# A nanobody interface with a bacterial CheW-like protein

## The sequences and the site

The target, a bacterial CheW-like domain-containing protein: MTRFGLFGCCQIDYAVPLLQLCKVVHGKNGFLLPGIEKTVVEVLVDDGRLVPLLFLPGLSHGDPGVARTAEYKIIVESEAGLIAFSADRTFGVVAENKGEILDSGENGIVGVAGNFKYKGKVFSILDVDFLAIKLTRGG

The starting nanobody: QVQLVESGGGLVQPGGSLRLSCAASRSVSDLYYVGWYRQAPGKERESVASHRKYGSPFYADSVKGRFTISRDNAKNTVYLQMNSLKPEDTAVYYCTTTEDESDPPSWGQGTQVTVSS

Backbone model:
């Protein structure tokens, strides 16, 4: 049974599989590095490790708040290492059978593996490994 | 506990192809994680390909573009299509799966792949 960690940023709600969720940190700020990939907002330092903070899918429509005002950072484990996402809301952990999985269909968003409908909200399920692989490949 | 049975291994020439099958005792559409690992003599077991229920397939750099993981829900089977095989692909290949985040992984018994002239 898959469980999701649920969070939101900038009016969009997201789900990450709980097995990949390492921690939620509060108030952590990162660093801008010259030459960093444009898919990376900043780099966090967590327990002596560098953790790239990535742009969330669907926020390319001109909301700059992802990098500057996030109260929380969601650190997740991928096949290619640790990555992070910004969050301004959290909704706890919910089992997949408590809601409905919706296919992305023809209008799938790059980096989204599907949608989870729960209590009237739709959460974009993050494709964590895909997002991390784009980082490691420089693209 | 999910039971896994691998098949499809064998002897093949360099440049050839094989398709490995992993029959599962449970619906493969419900499995959180499916993966293929391999182990050559004297080496550590390594991940080859994997696929999470909610995600894109992942491939080791050594097999990208040559190997493809897939699922067939009607047959409850996970496949590994291996093309352009090289001698360094010689190993015992294992199928593995996880049903739930807190469960230990289930493993098959393995199938031998030998790539030799």
């Amino acid at each position: 049974m898959t469980r999701f960690g649920l969070f939101g940023c900038c009016q969009i709600d997201y789900a990450v599989p709980l097995l990949q969720l390492c921690k939620v940190v509060h108030g952590k700020n990162g660093f801008l590095l010259p030459g960093i990939e444009k898919t990376v907002v900043e780099v966090l330092v967590d327990d002596g490790r560098l953790v790239p903070l990535l742009f969330l899918p669907g926020l390319s429509h001109g909301d700059p708040g992802v990098a500057r005002t996030a109260e929380y950072k969601i650190i997740v484990e991928s096949e290619a290492g640790l990555i992070a996402f910004s969050a301004d809301r959290t909704f706890g952990v919910v089992a997949e059978n408590k809601g409905e999985i919706l296919d992305s269909g023809e209008n799938g968003i790059v980096g989204v593996a599907g949608n989870f409908k729960y209590k009237g909200k739709v959460f974009s399920i993050l494709d964590v490994d895909f997002l991390a692989i784009k980082l490691t490949r420089g693209g | 506990q999910v039971q896994l049975v691998e098949s499809g291994g064998g002897l093949v020439q360099p440049g050839g192809s094989l398709r490995l099958s992993c029959a599962a005792s449970r619906s493969v559409s419900d499995l959180y994680y499916v993966g293929w690992y391999r182990q050559a003599p004297g080496k550590e077991r390594e991940s080859v390909a994997s696929h999470r229920k909610y995600g894109s397939p992942f491939y080791a750099d050594s097999v990208k573009g040559r190997f493809t993981i897939s699922r067939d829900n009607a047959k409850n089977t996970v496949y590994l299509q291996m093309n352009s095989l090289k001698p360094e692909d010689t190993a015992v290949y294992y199928c593995t799966t996880t049903e739930d985040e807190s469960d230990p992984p289930s493993w098959g018994q393995g199938t031998q792949v030998t790539v030799s002239s």

The site joins the target's N-terminal residues, Met1 to Phe4, with a largely hydrophobic stretch from Pro17 to Gln20. It also includes the nonpolar Ile101, Ile125 and Ile133 and the acidic Glu79, Glu96, Asp127 and Asp129. Numbering is sequential along each chain and follows no antibody scheme.

All structures and binding outcomes here are computed, not measured. Each step makes swaps in the parent, the best design so far, and is judged against it.

## The charged contacts and their neighbours

The first step, R52A/E101Y, decreases predicted affinity. In the parent, Arg52 of CDR2 forms salt bridges with the target's Glu79 and Asp129, while Glu101 of CDR3 pairs with target Arg3. Neither replacement is charged, and the model finds no reliable pose. Either loss could be responsible.

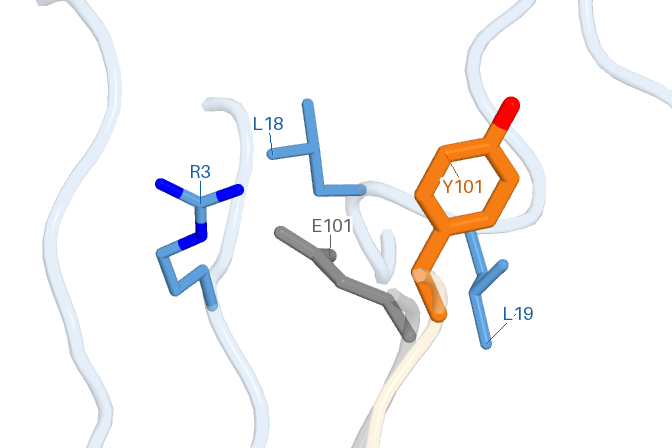
E101Y laid onto the parent's pose near target Arg3, Leu18 and Leu19, with the old side chain gray, the new one orange and target residues blue. Here and below, any dashes link polar atoms that lie close in one sampled model; only those that persist from model to model count as bonds in the text.

Y54R/F58H also makes binding less likely, by the model. The parent's Tyr54 lies against target Thr2, Phe4, Ile101 and Ile125 and hydrogen-bonds to Glu96, while its Phe58 rests on target Glu79 and Ile133. The variant cannot be placed with confidence. More polar side chains probably suit these surfaces poorly, though the two effects cannot be separated.

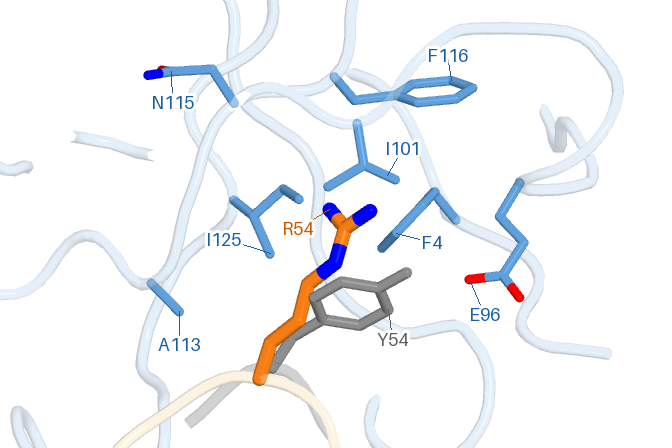
Y54R laid onto the parent's pose among target Phe4, Glu96, Ile101 and Ile125.

With Y33R/T98I, predicted affinity increases, and the variant becomes the parent. Tyr33 of CDR1 only grazes the target's Glu79, whereas Arg33 forms a salt bridge with it. In CDR3, Ile98 just reaches target Leu19, where threonine has no lasting contact. The charge pair is the more obvious explanation, but neither swap is tested alone.

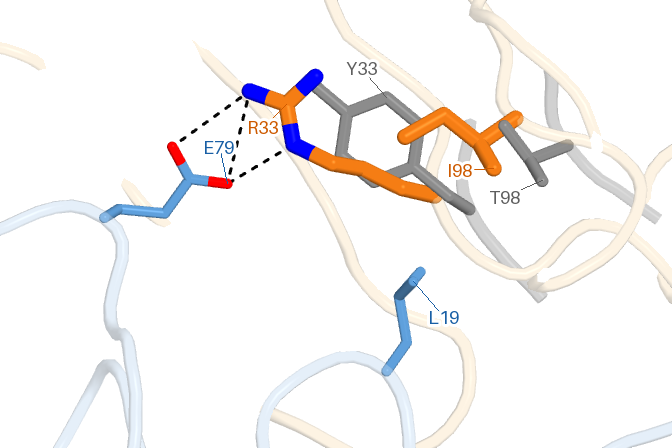
Y33R and T98I with target Glu79 and Leu19.

S50F/F58Y raises predicted affinity again and is carried forward. The binder gives up Ser50's hydrogen bond to target Glu79 and sets a phenyl ring against that residue instead. Tyr58 keeps its predecessor's contacts with target Glu79 and Ile133. Together the rings may cover this surface more fully.

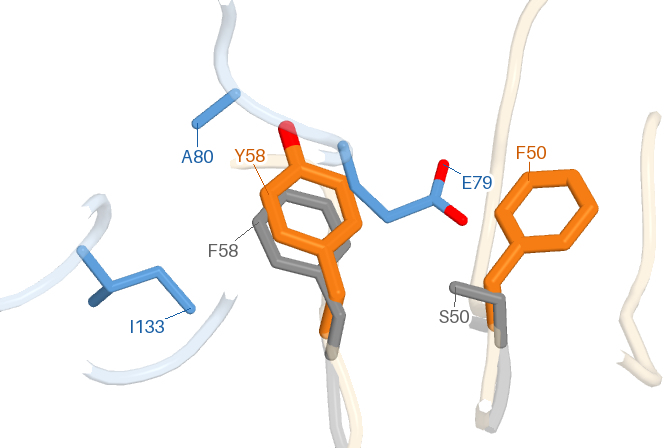
F58Y and S50F beside target Glu79, Ala80 and Ile133.

R52K/E101G is less likely to bind, by the model. Lys52 keeps the bridge to target Asp129 and adds one to Asp127, but lets go of Glu79 and Gln20. Gly101 merely brushes target Leu19, without glutamate's salt bridge and backbone hydrogen bond to Arg3. Elsewhere, the binder's Tyr32 gains a hydrogen bond to target Gln20, and its Phe50 leaves Glu79. The losses apparently outweigh the gains.

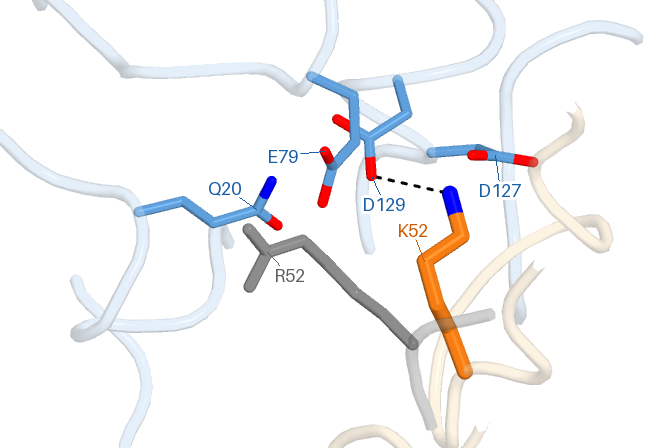
R52K among target Gln20, Glu79, Asp127 and Asp129.

## The CDR2 loop and the CDR3 edge

K53V sharply decreases predicted affinity. The parent's Lys53 forms a salt bridge with target Glu96, which a short, uncharged valine cannot replace, and no dependable pose remains. As a lone swap, it ties the loss directly to position 53.

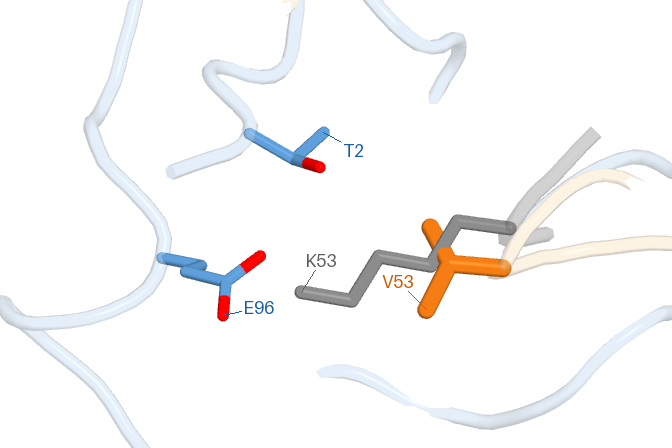
K53V near target Thr2 and Glu96.

F50S/E101V is much less likely to bind, by the model, and yields no trustworthy pose. It removes the binder's ring from target Glu79 and the carboxylate that pairs with target Arg3. Since the starting design docks confidently with Ser50, suspicion falls on Val101, although the reversion may contribute.

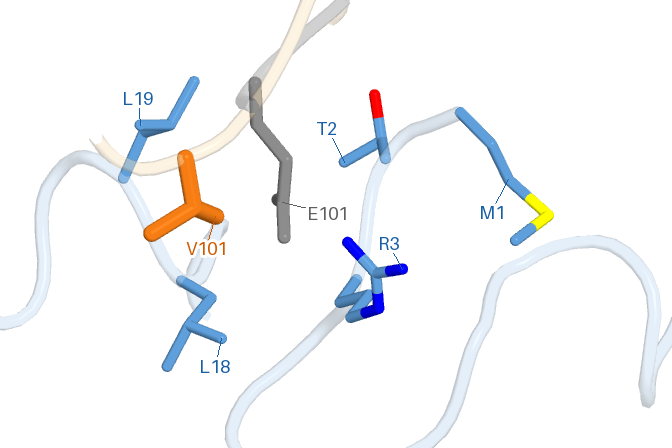
E101V beside target Met1, Thr2, Arg3, Leu18 and Leu19.

For R52N/K53L, predicted affinity again falls steeply. Two adjacent positive charges disappear from the binder, leaving it unable to make their salt bridges with target Glu79, Asp129 and Glu96. The model settles on no convincing arrangement.

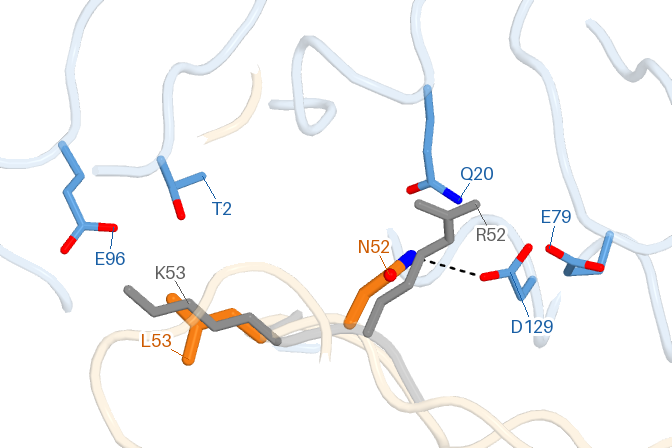
R52N and K53L near target Glu79, Glu96 and Asp129.

K53I alone brings a large drop in predicted affinity, with the pose again uncertain. Isoleucine is bulkier than valine but no more able to pair with target Glu96. All the aliphatic replacements are consistent with a need for lysine's charge and reach.

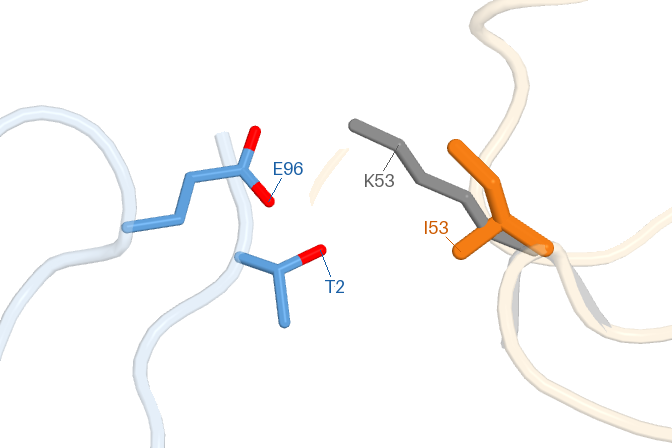
K53I near target Thr2 and Glu96.

After R52S/Y54W, the model considers binding far less likely and offers no reliable pose. Ser52 cannot make arginine's salt bridges. Trp54 remains aromatic, but is larger than tyrosine and lacks its hydroxyl for target Glu96. Because position 52 changes too, the step does not show whether tryptophan itself is tolerated.

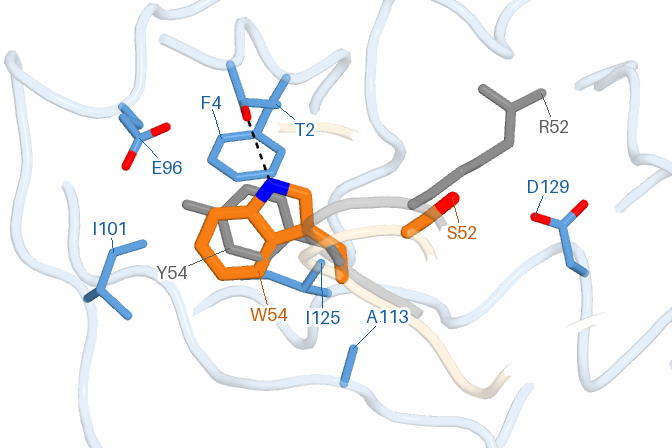
Y54W and R52S with target Phe4, Glu96, Ile101, Ile125 and Asp129.

## The surface around target Glu79

Y58A greatly decreases predicted affinity. A methyl group replaces the ring lying on target Glu79 and Ile133, and the variant no longer docks with confidence. Both phenylalanine and tyrosine occupy this position in well-defined complexes, suggesting that a broad aromatic face is what matters.

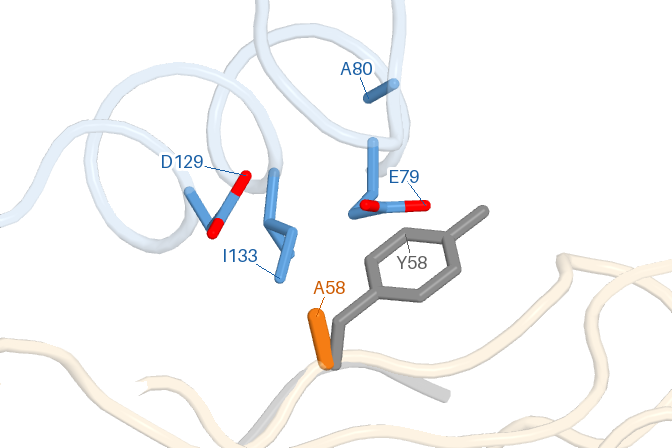
Y58A near target Glu79, Ala80, Asp129 and Ile133.

F50R makes binding much less likely, by the model, even though Arg50 forms a salt bridge with target Glu79. Phenylalanine's packing is gone, the binder's Tyr32 loses target Pro17, and its Glu101 loses the hydrogen bond to the Arg3 backbone. Arg33 and Arg52 of the parent already engage Glu79, so another arginine may crowd like charges together. A new salt bridge need not improve an interface.

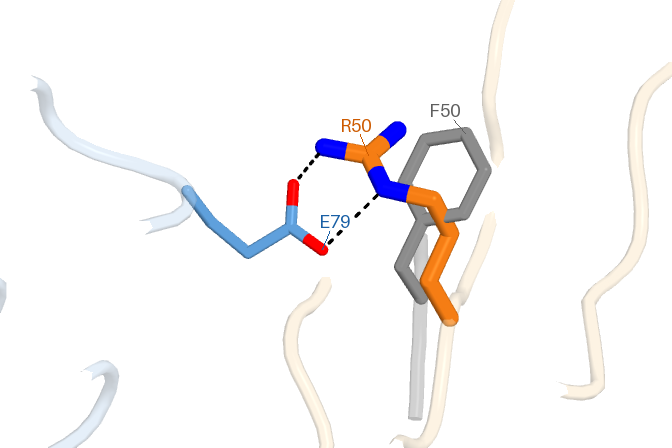
F50R beside target Glu79.

## CDR1 and the target's N-terminal region

Y32F/D103S increases predicted affinity and supplies the next parent. Phe32 retains tyrosine's contacts with target Pro17 and Leu19 and adds Gln20, while position 103 makes no persistent contact before or after. The binder's Arg52 now also packs against target Glu79 and Asp129, but Phe50 loses its Glu79 contact and Glu101 its hydrogen bond to the Arg3 backbone. These mixed changes do not clearly explain the gain.

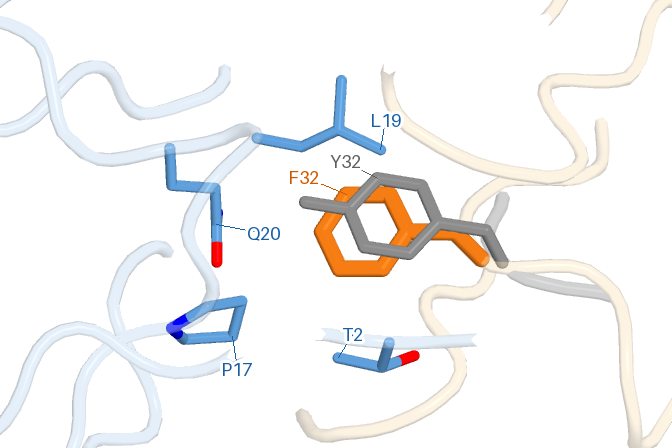
Y32F among target Thr2, Pro17, Leu19 and Gln20.

F32D is more likely still to bind, by the model, and is kept. Asp32 abandons the ring's contacts with target Pro17, Leu19 and Gln20 to lie against Thr2 and hydrogen-bond to it. The binder's Lys53 also gains a hydrogen bond to Thr2, and Phe50 returns to target Glu79, although Arg52 no longer packs on Asp129. Polar contacts around Thr2 appear to be worth more than the aromatic packing they replace.

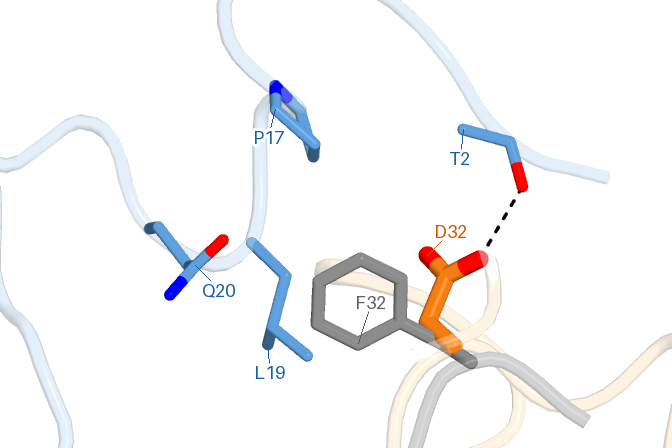
F32D with target Thr2, Pro17, Leu19 and Gln20.

Predicted affinity decreases with D32G/R52K. Gly32 only skims target Leu19, and the hydrogen bonds from binder positions 32 and 53 to Thr2 both vanish, while Tyr54 gains contact with target Pro17. Here Lys52 preserves the salt bridges to target Glu79 and Asp129. The loss at Thr2 is therefore the likelier cause, though lysine may share responsibility.

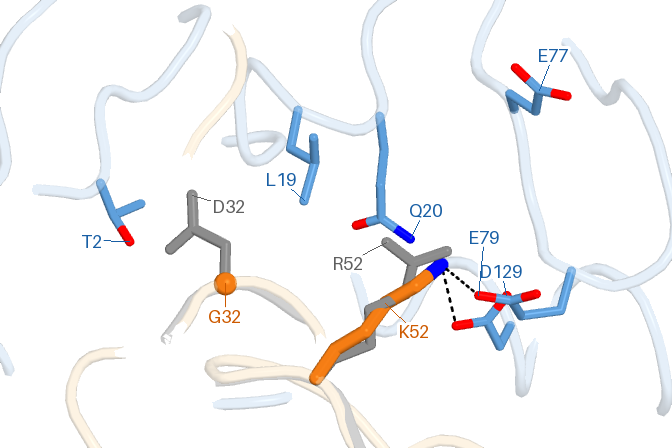
R52K and D32G near target Thr2, Leu19, Gln20, Glu79 and Asp129.

## The whole interface

The best design carries Y32D/Y33R/S50F/F58Y/T98I/D103S. Its interface is confidently modelled, and its predicted affinity is far higher than that of the starting nanobody.

Its sequence: QVQLVESGGGLVQPGGSLRLSCAASRSVSDLDRVGWYRQAPGKERESVAFHRKYGSPYYADSVKGRFTISRDNAKNTVYLQMNSLKPEDTAVYYCTTIEDESSPPSWGQGTQVTVSS

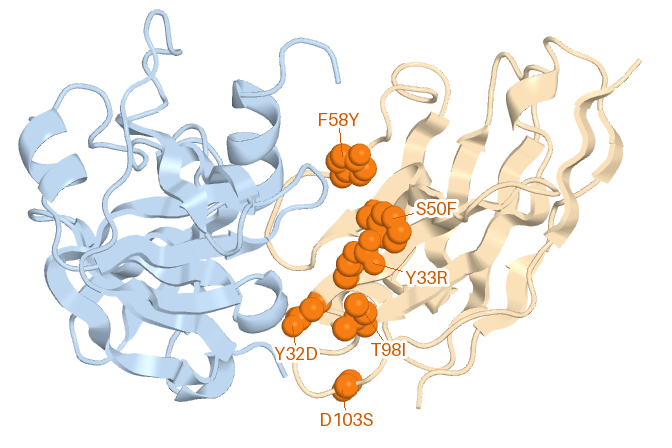
The final complex, with the target pale blue, the binder pale orange and side chains that differ from the start shown as orange spheres.

The predictions favor long, positive side chains facing the target's acids: Lys53 for Glu96, Arg52 for Glu79 and Asp129, and Arg33 for Glu79. They also favor aromatic rings, with Tyr58 on target Glu79 and Ile133, Phe50 on Glu79, and Tyr54 against Phe4, Ile101 and Ile125. At the target's N-terminus, they prefer the binder's Asp32 for Thr2 and Glu101 for Arg3. Ile98 adds nonpolar contact with target Leu19, while the binder's Ser56 and Asp100, never varied, hydrogen-bond to Asp127 and the Met1 backbone respectively.

The clearest things to avoid, by the model, are aliphatic residues at binder position 53, removal of the ring at 58, and arginine at 50. Every variant that replaces the binder's Arg52, Tyr54 or Glu101 also fares worse, but always alongside another swap, so the case for keeping each is less direct.